Researcher: The target is a Roadblock/LAMTOR2 domain-containing protein from Myxococcia: MDFRDHLQKIAEGVDGTLFATLMGYDGVAVAEFQADTNGEAQIDVPSLLVEYSAVLAQITRNASPDAGKLEELSMKSERLTTIIRPVSQEYFLALALRPEANAGKGRYLLRINAPKIQQDLH

The starting binder is a nanobody: QVQLQESGGGLVQAGGSLRLSCAASGSISGALLLGWYRQAPGKQRELVAAIISRDGFEYANSVKGRFTISRDNAANTVYLQMNSLKPEDTAVYYCNVLNKLGPRNFPDYWGQGTQVTVSS

Predicted starting complex, target first:
Amino acid sequence: MDFRDHLQKIAEGVDGTLFATLMGYDGVAVAEFQADTNGEAQIDVPSLLVEYSAVLAQITRNASPDAGKLEELSMKSERLTTIIRPVSQEYFLALALRPEANAGKGRYLLRINAPKIQQDLH
Amino acid sequence: QVQLQESGGGLVQAGGSLRLSCAASGSISGALLLGWYRQAPGKQRELVAAIISRDGFEYANSVKGRFTISRDNAANTVYLQMNSLKPEDTAVYYCNVLNKLGPRNFPDYWGQGTQVTVSS
Repeated sequence: MDFRDHLQKIAEGVDGTLFATLMGYDGVAVAEFQADTNGEAQIDVPSLLVEYSAVLAQITRNASPDAGKLEELSMKSERLTTIIRPVSQEYFLALALRPEANAGKGRYLLRINAPKIQQDLH
Repeated sequence: QVQLQESGGGLVQAGGSLRLSCAASGSISGALLLGWYRQAPGKQRELVAAIISRDGFEYANSVKGRFTISRDNAANTVYLQMNSLKPEDTAVYYCNVLNKLGPRNFPDYWGQGTQVTVSS
């Protein structure tokens, strides 16, 4: 199963998914899946995730977390919920959801799939 | 280029409060990250508090409920309100701004640091 297939399965597991990606901390996606919006105006989620990758890179470069490695970062805004889970020192998974979507299920699907995706990065 | 100047550090007794200020020489309204880091002697630098984009807030577990980060965009200033200070909070505190100048142009700026010393 290639990375896009993994991302599609994660995205299909949560109603309201807008975008899923496997991205490097340099802001370059390895793979992505974008959900159909049926012609609705779209948030530019890929560009937003490039910005978040810069934030993550800044924090990890300049600080040791006292509770261990970062396992998850969630940002909730009026129009978007974004959940990020590192899968290695170079890559993270990200899932962008509509605000009414089940974020808990999104977190769960990222958590159980991260090890599988990390294995395939070999 | 943005320059950052911290102020408000000093010596305080345990249980006391301090408010740190970080004045920027230019606009911080579009910044991706506004942060306070600290480094105690012999320790690695750690993130204390951050505003991520406009709506995200992050705090170190050791300061949750005691410290509050805030911003005043009109004054180009970031604040750290530090309450219920403990000796373990003794460190140099650094202000950091990760700005956005373009779609893939995210320069960062650092202040010189301000010393906070909490006596028991």

Where do they meet?

Modeller: Every structure and binding effect discussed here is a computed prediction, not a measurement. Numbering runs sequentially along each chain, without an antibody scheme.

The site centres on a target helix. The binder's Leu33, Leu47, Ile52, Leu98 and Phe106 cover its nonpolar Val50, Ala54, Val55 and Ile59. Binder Lys100 forms a salt bridge with target Glu51, while binder Asn96 and Asp108 hydrogen-bond to target Gln58. At one end, the nanobody framework meets target Asn62 through Ser64. At the other, Arg104 in CDR3 reaches the backbone of target Asp26 and Gly27. CDR2 lies near a target strand carrying Met75 and Lys76.

Researcher: The first trial pairs two binder mutations, Asp55→Glu in CDR2 and Phe106→Ile in CDR3. Does the variant hold onto the target as well as before?

Modeller: No, it is predicted to hold on far less well. Asp55 only grazes target Lys76, whereas Phe106 rests against target Val50, Glu51 and Ala54. The variant cannot be placed reliably on the target. Losing the ring is a plausible cause, but the two mutations aren't separated here.

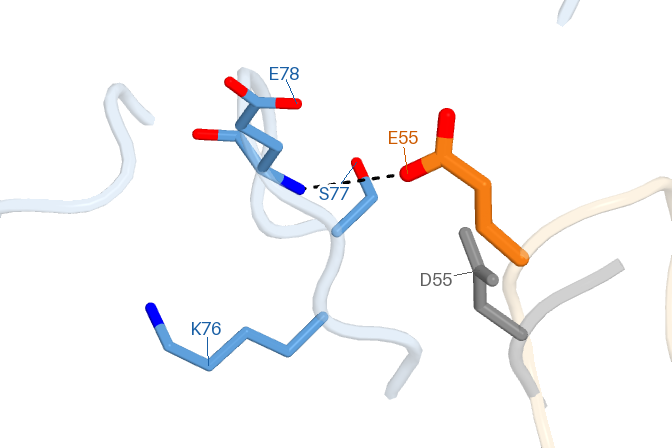
Asp55→Glu near target Lys76, Ser77 and Glu78, with the old side chain gray, the new one orange and target residues blue. Dashes in these pictures mark polar contacts in a single prediction; the text counts only contacts that most of the models share.

Researcher: Do Leu32→Lys and Leu33→Tyr, together in CDR1, strengthen or weaken the complex?

Modeller: They weaken the predicted complex greatly. Leu32 lies against target Glu51, and Leu33 against target Val55 and Ile59. With both replaced, no dependable binding arrangement emerges. A charge or a bulky ring may fit poorly beside this nonpolar patch.

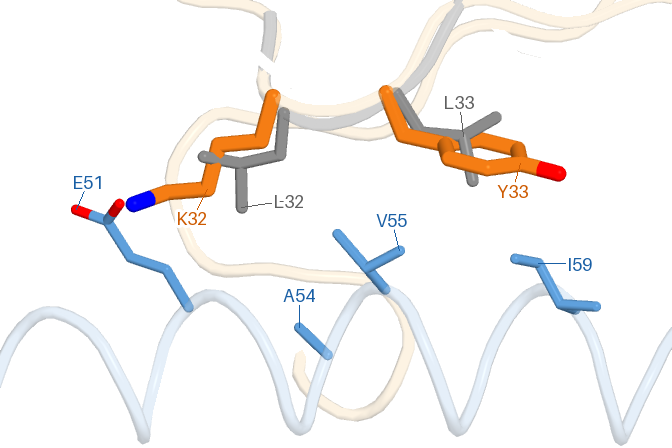
Leu32→Lys and Leu33→Tyr, overlaid on the earlier pose, with target Glu51, Ala54, Val55 and Ile59.

Researcher: If Leu32→Arg alone were built, would it beat the starting design at binding?

Modeller: Probably not; it is predicted to fall far short. Arginine might seem a natural partner for target Glu51, which the leucine touches, but the variant's placement is uncertain. I infer that a long, charged side chain doesn't suit this spot. The starting design remains our baseline.

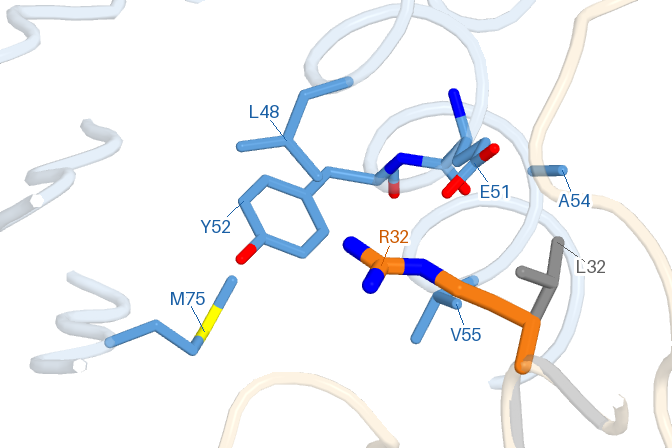
Leu32→Arg, overlaid on the earlier pose, with target residues including Glu51, Tyr52 and Val55.

Researcher: So if I introduce Ser53→Ile in CDR2, does binding go down?

Modeller: No, predicted binding goes up. Serine hardly reaches target Tyr52, while isoleucine sits against target Glu51, Tyr52 and Val55. The larger, nonpolar side chain probably covers helix surface that serine leaves open. Ile53 joins the baseline.

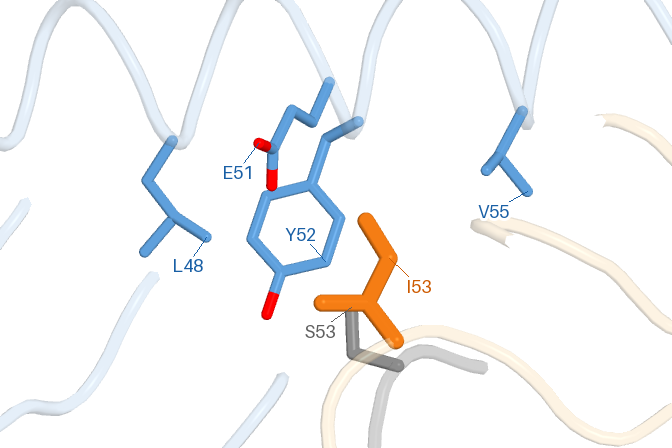
Ser53→Ile with target Leu48, Glu51, Tyr52 and Val55.

Researcher: With Leu98→Ile in CDR3, does the binder hold on as well as that baseline?

Modeller: No, its modelled hold is weaker. Leucine contacts target Ala54 and Val55; isoleucine shifts to Val55 and Gln58. Among other rearrangements, binder Arg54 gains a salt bridge to target Glu51, but binder Gln44 loses its hydrogen bond to target Ser64. Branching nearer the backbone may alter how the whole nanobody sits. Leu98 stays.

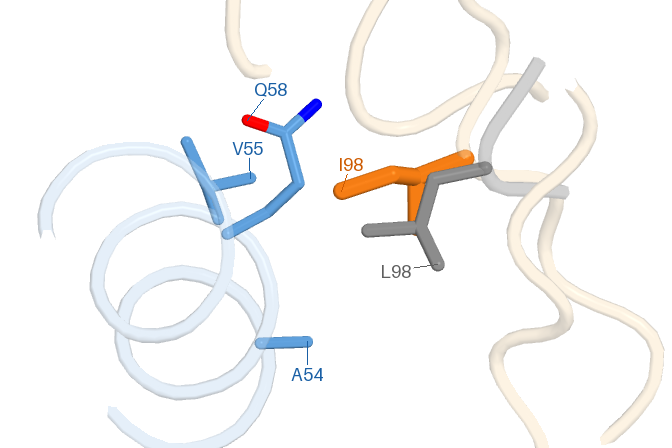
Leu98→Ile with target Ala54, Val55 and Gln58.

Researcher: Does Asn96→Gly, also in CDR3, strengthen or weaken the complex?

Modeller: It weakens it sharply in the prediction. Asn96 hydrogen-bonds to target Gln58, and the glycine variant has no trustworthy bound position. Glycine removes the amide and loosens the backbone, and either could matter. Asn96 is kept.

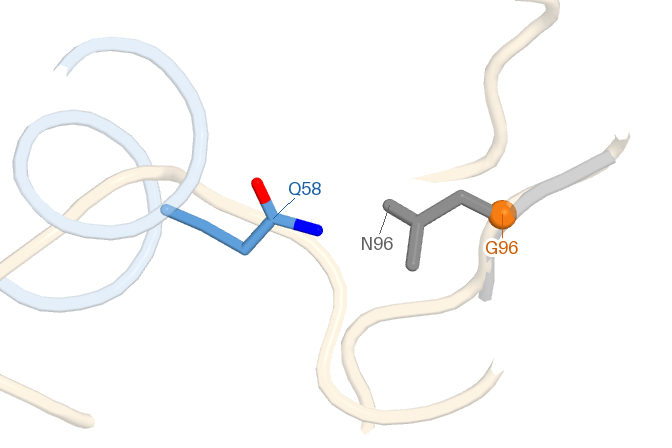
Asn96→Gly, overlaid on the earlier pose, with target Gln58.

Researcher: Would a Phe106→Leu variant outdo the baseline?

Modeller: Probably not; its expected binding is weaker. The ring covers target Val50 and Ala54, whereas leucine only brushes Ala54. Binder Arg104 also loses its hydrogen bond to the backbone of target Gly27. Being nonpolar seems insufficient without the ring's reach, so Phe106 remains.

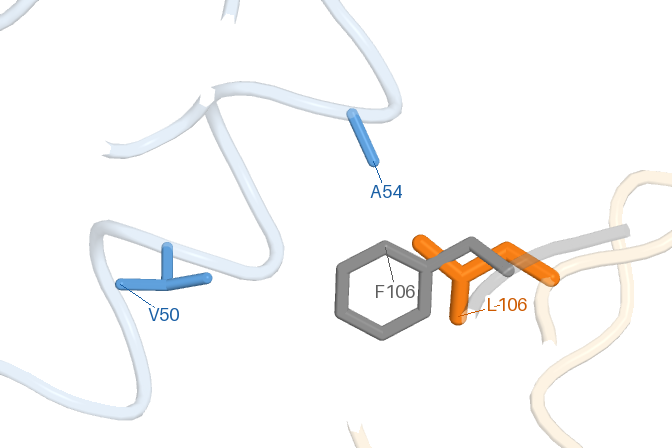
Phe106→Leu with target Val50 and Ala54.

Researcher: If I introduce Asp108→Ser in CDR3, does binding drop?

Modeller: No, computed binding holds about steady. In this baseline, aspartate makes only marginal contact with target Gln58, while serine hydrogen-bonds to it. That bond brings no clear gain, perhaps because it replaces bonds to water. The mutation isn't carried forward.

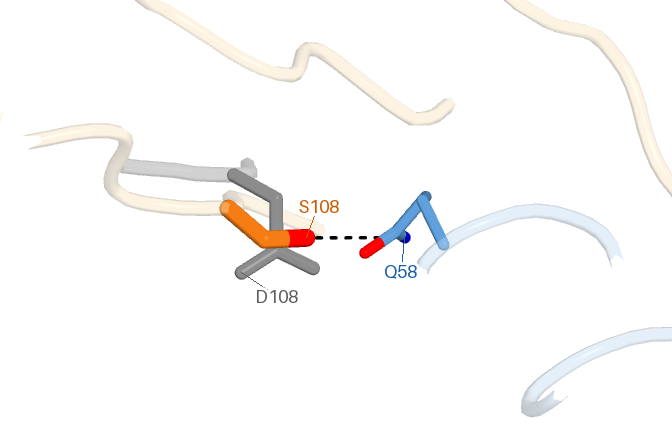
Asp108→Ser with target Gln58.

Researcher: Does the binder hold on as well with Ile52→Leu in CDR2?

Modeller: No, it is predicted to hold on less well. Isoleucine sits against target Val55, which leucine scarcely reaches. Binder Leu32 gains contact with target Val55, and binder Phe106 with target Glu51, but these apparently don't compensate. Since the two side chains are isomers, shape is the likely issue. Ile52 stays.

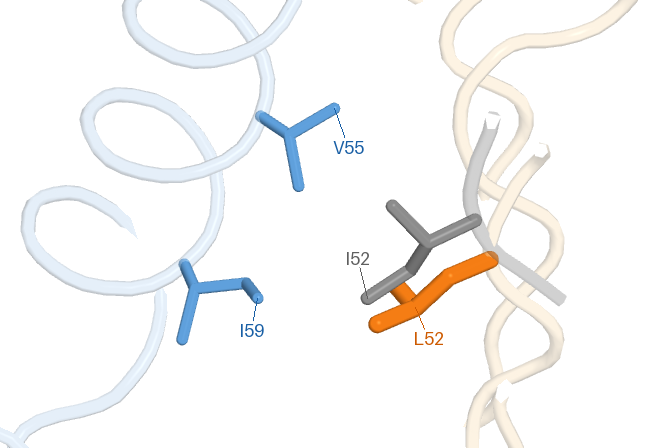
Ile52→Leu with target Val55 and Ile59.

Researcher: Do Gly56→Asn and Glu58→Ile, both in CDR2, make the complex stronger or weaker?

Modeller: Stronger, by prediction. Neither original residue has a consistent target contact. Asn56 just grazes target Met75, and Ile58 still has no steady partner. The contacts don't explain the gain, and neither mutation can be credited alone. Both enter the baseline.

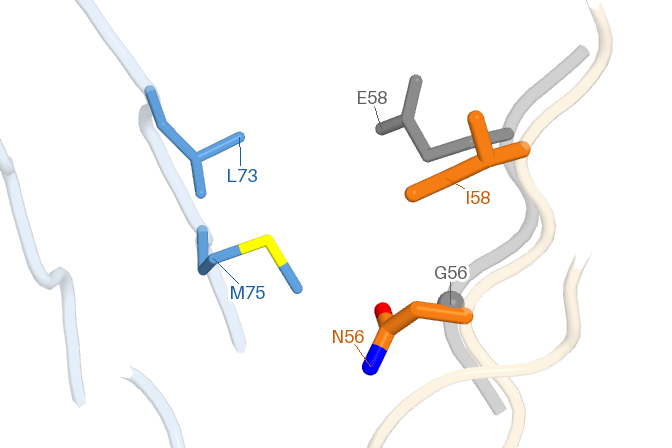
Gly56→Asn and Glu58→Ile with target Leu73 and Met75.

Researcher: Assuming Leu32→Val were built, would it bind better than that baseline?

Modeller: Most likely, yes, according to the prediction. Leucine contacts target Glu51, while valine contacts both Glu51 and Val55. Elsewhere, binder Phe106 picks up target Glu51 and binder Ile53 loses target Val55. A compact side chain that branches near the backbone may nest better against the helix. Val32 is adopted.

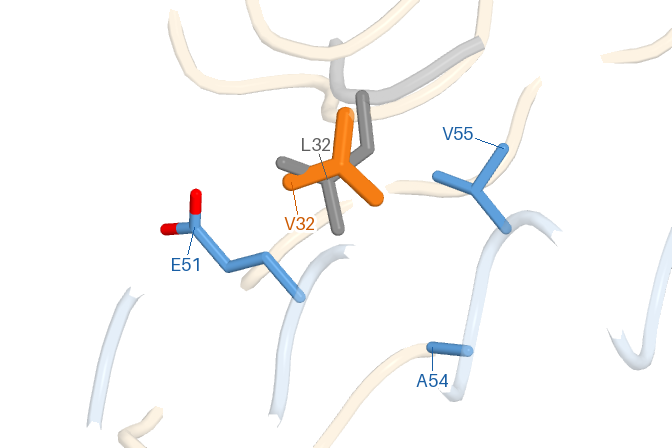
Leu32→Val with target Glu51, Ala54 and Val55.

Researcher: And if I introduce Leu98→Glu, does binding go down?

Modeller: Yes, predicted binding drops steeply. Leucine now touches target Ala54, Val55 and Gln58, and glutamate loses Val55. Binder Tyr37 gains a hydrogen bond to target Gln58, while binder Asn56 loses contact with target Met75. Burying a charge against nonpolar surface is probably costly. Leu98 is retained.

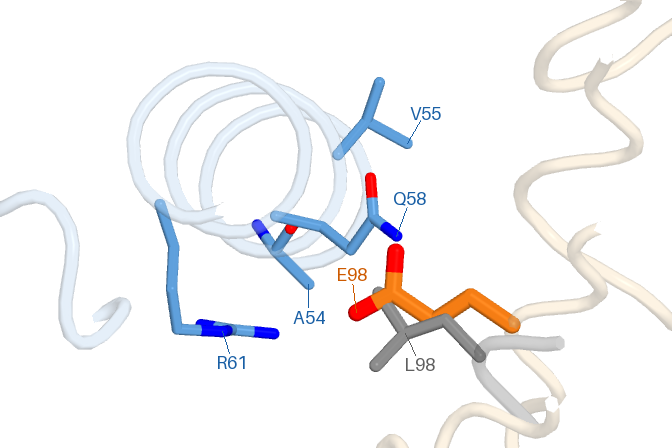
Leu98→Glu with target Ala54, Val55, Gln58 and Arg61.

Researcher: Does an Asn56→Ser variant still hold onto the target as well?

Modeller: Yes, about as well in the prediction. Asparagine rests on target Met75 and serine only skims it, which suggests that this contact from a small polar residue contributes little. The baseline is unchanged.

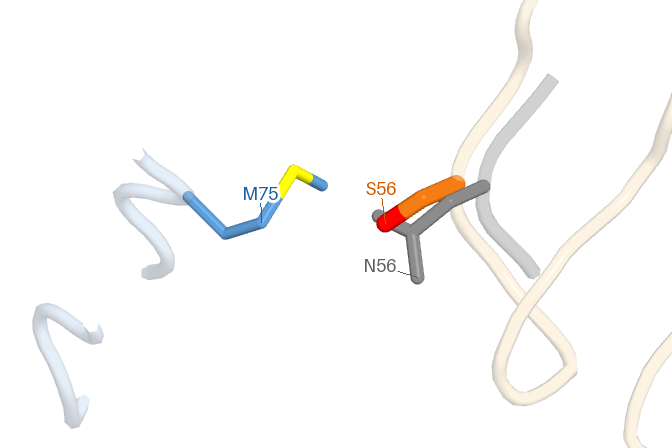
Asn56→Ser with target Met75.

Researcher: Does Asn56→Phe strengthen or weaken the complex?

Modeller: It strengthens the modelled complex. Both residues contact target Met75, so the difference may lie in the quality of that contact: an aromatic ring offers methionine's sulfur and methyl group a broad nonpolar face. Phe56 goes into the baseline.

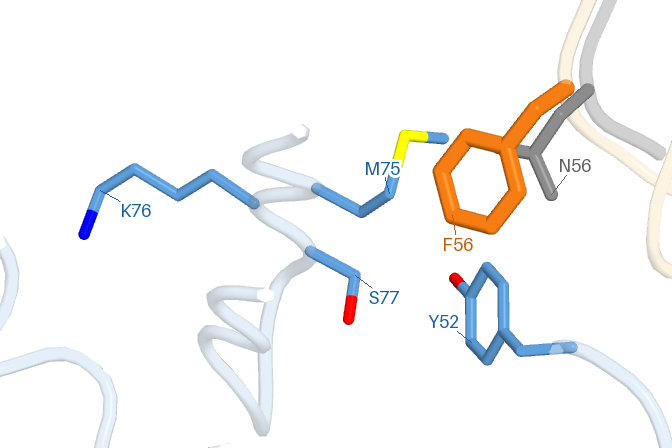
Asn56→Phe with target Tyr52, Met75, Lys76 and Ser77.

Researcher: Would Phe56→Met beat that baseline at binding?

Modeller: Probably not; it is predicted to fall short. Methionine keeps the contact with target Met75 and adds target Tyr52, so the list of partners doesn't explain the loss. A rigid ring may simply pack better here than a flexible chain. Phe56 stays.

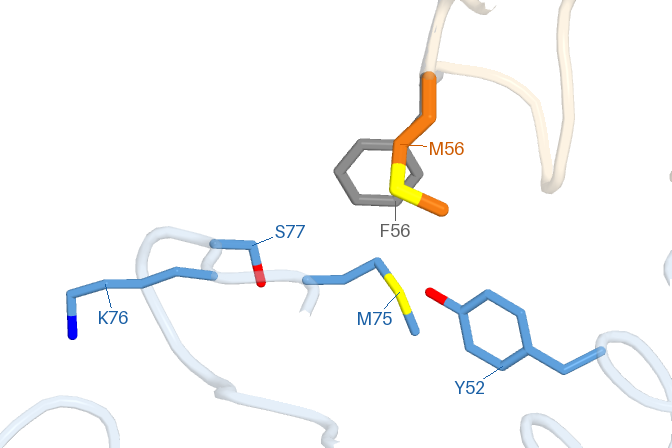
Phe56→Met with target Tyr52, Met75, Lys76 and Ser77.

Researcher: If I put in Val32→Ile, does binding fall?

Modeller: No, it is expected to stay about level. Both residues lie against target Glu51 and Val55. Both also branch at the beta carbon, unlike leucine, so that shape may matter more than one extra carbon. The baseline keeps Val32.

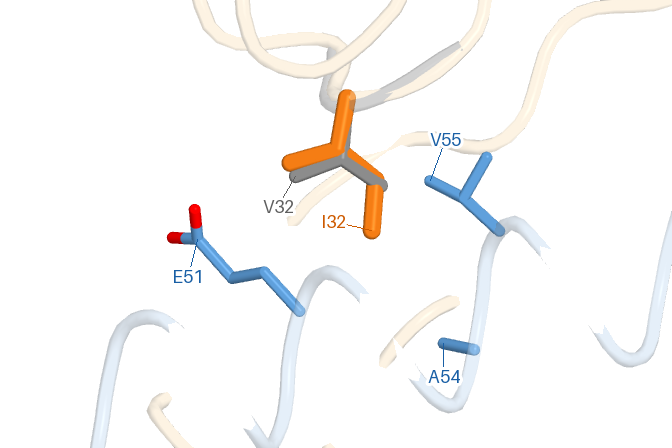
Val32→Ile with target Glu51, Ala54 and Val55.

Researcher: Does a Phe106→Tyr variant hold on as well as before?

Modeller: Yes, its predicted hold is much the same. Either ring covers target Val50, Glu51 and Ala54, and the hydroxyl appears tolerated without adding anything. Phe106 is kept.

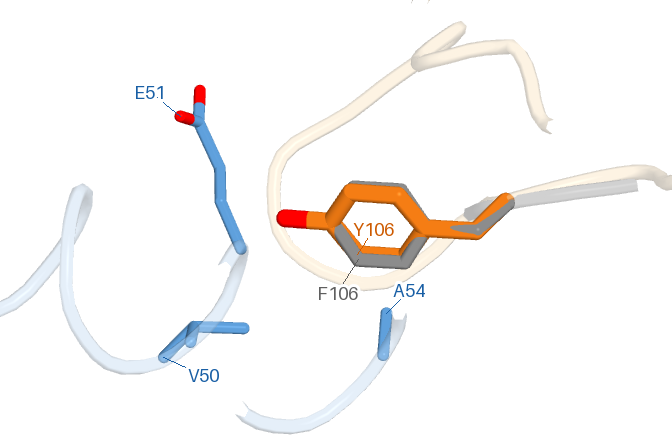
Phe106→Tyr with target Val50, Glu51 and Ala54.

Researcher: Which design comes out best overall?

Modeller: The one carrying Leu32→Val, Ser53→Ile, Gly56→Phe and Glu58→Ile: QVQLQESGGGLVQAGGSLRLSCAASGSISGAVLLGWYRQAPGKQRELVAAIIIRDFFIYANSVKGRFTISRDNAANTVYLQMNSLKPEDTAVYYCNVLNKLGPRNFPDYWGQGTQVTVSS

Its predicted binding is far better than the starting design's, and its interface is modelled with confidence.

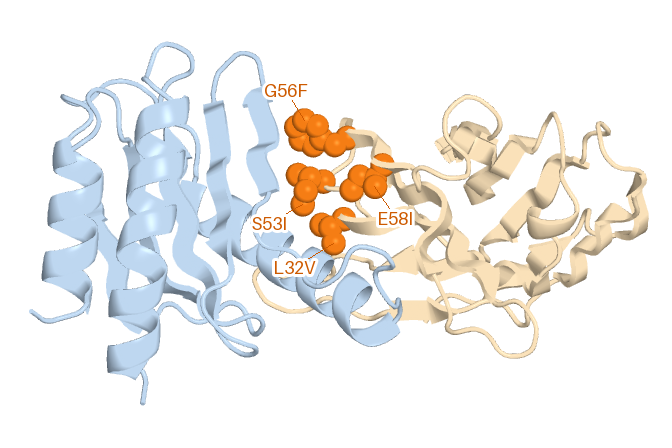
The whole final complex, with the target pale blue, the binder pale orange and side chains that differ from the start as orange spheres.

Researcher: What does this target want from a binder?

Modeller: The predictions favor closely fitted nonpolar side chains along the target helix from Val50 to Val55. On the binder, that means valine or isoleucine at 32, isoleucine at 52 and 53, leucine at 98, and phenylalanine or tyrosine at 106. Beside the helix, they favor phenylalanine at binder position 56, against target Met75.

Polar contacts surround that core. The predictions favor keeping binder Asn96 opposite target Gln58, while binder position 108 accepts aspartate or serine. In the final model, binder Arg54 and Lys100 form salt bridges with target Glu51, binder Arg104 hydrogen-bonds to target Gly27, and framework Tyr37, Gln44, Arg45 and Trp110 meet target Asn62 through Ser64. No trial mutates those residues, so their importance is untested.

The predictions argue against a long positive side chain at binder position 32, a negative charge at 98, glycine at 96, and giving up the rings at 56 or 106. Even exchanging leucine and isoleucine at 52 or 98 lowers predicted binding, so each side chain should match the helix in shape as well as chemistry.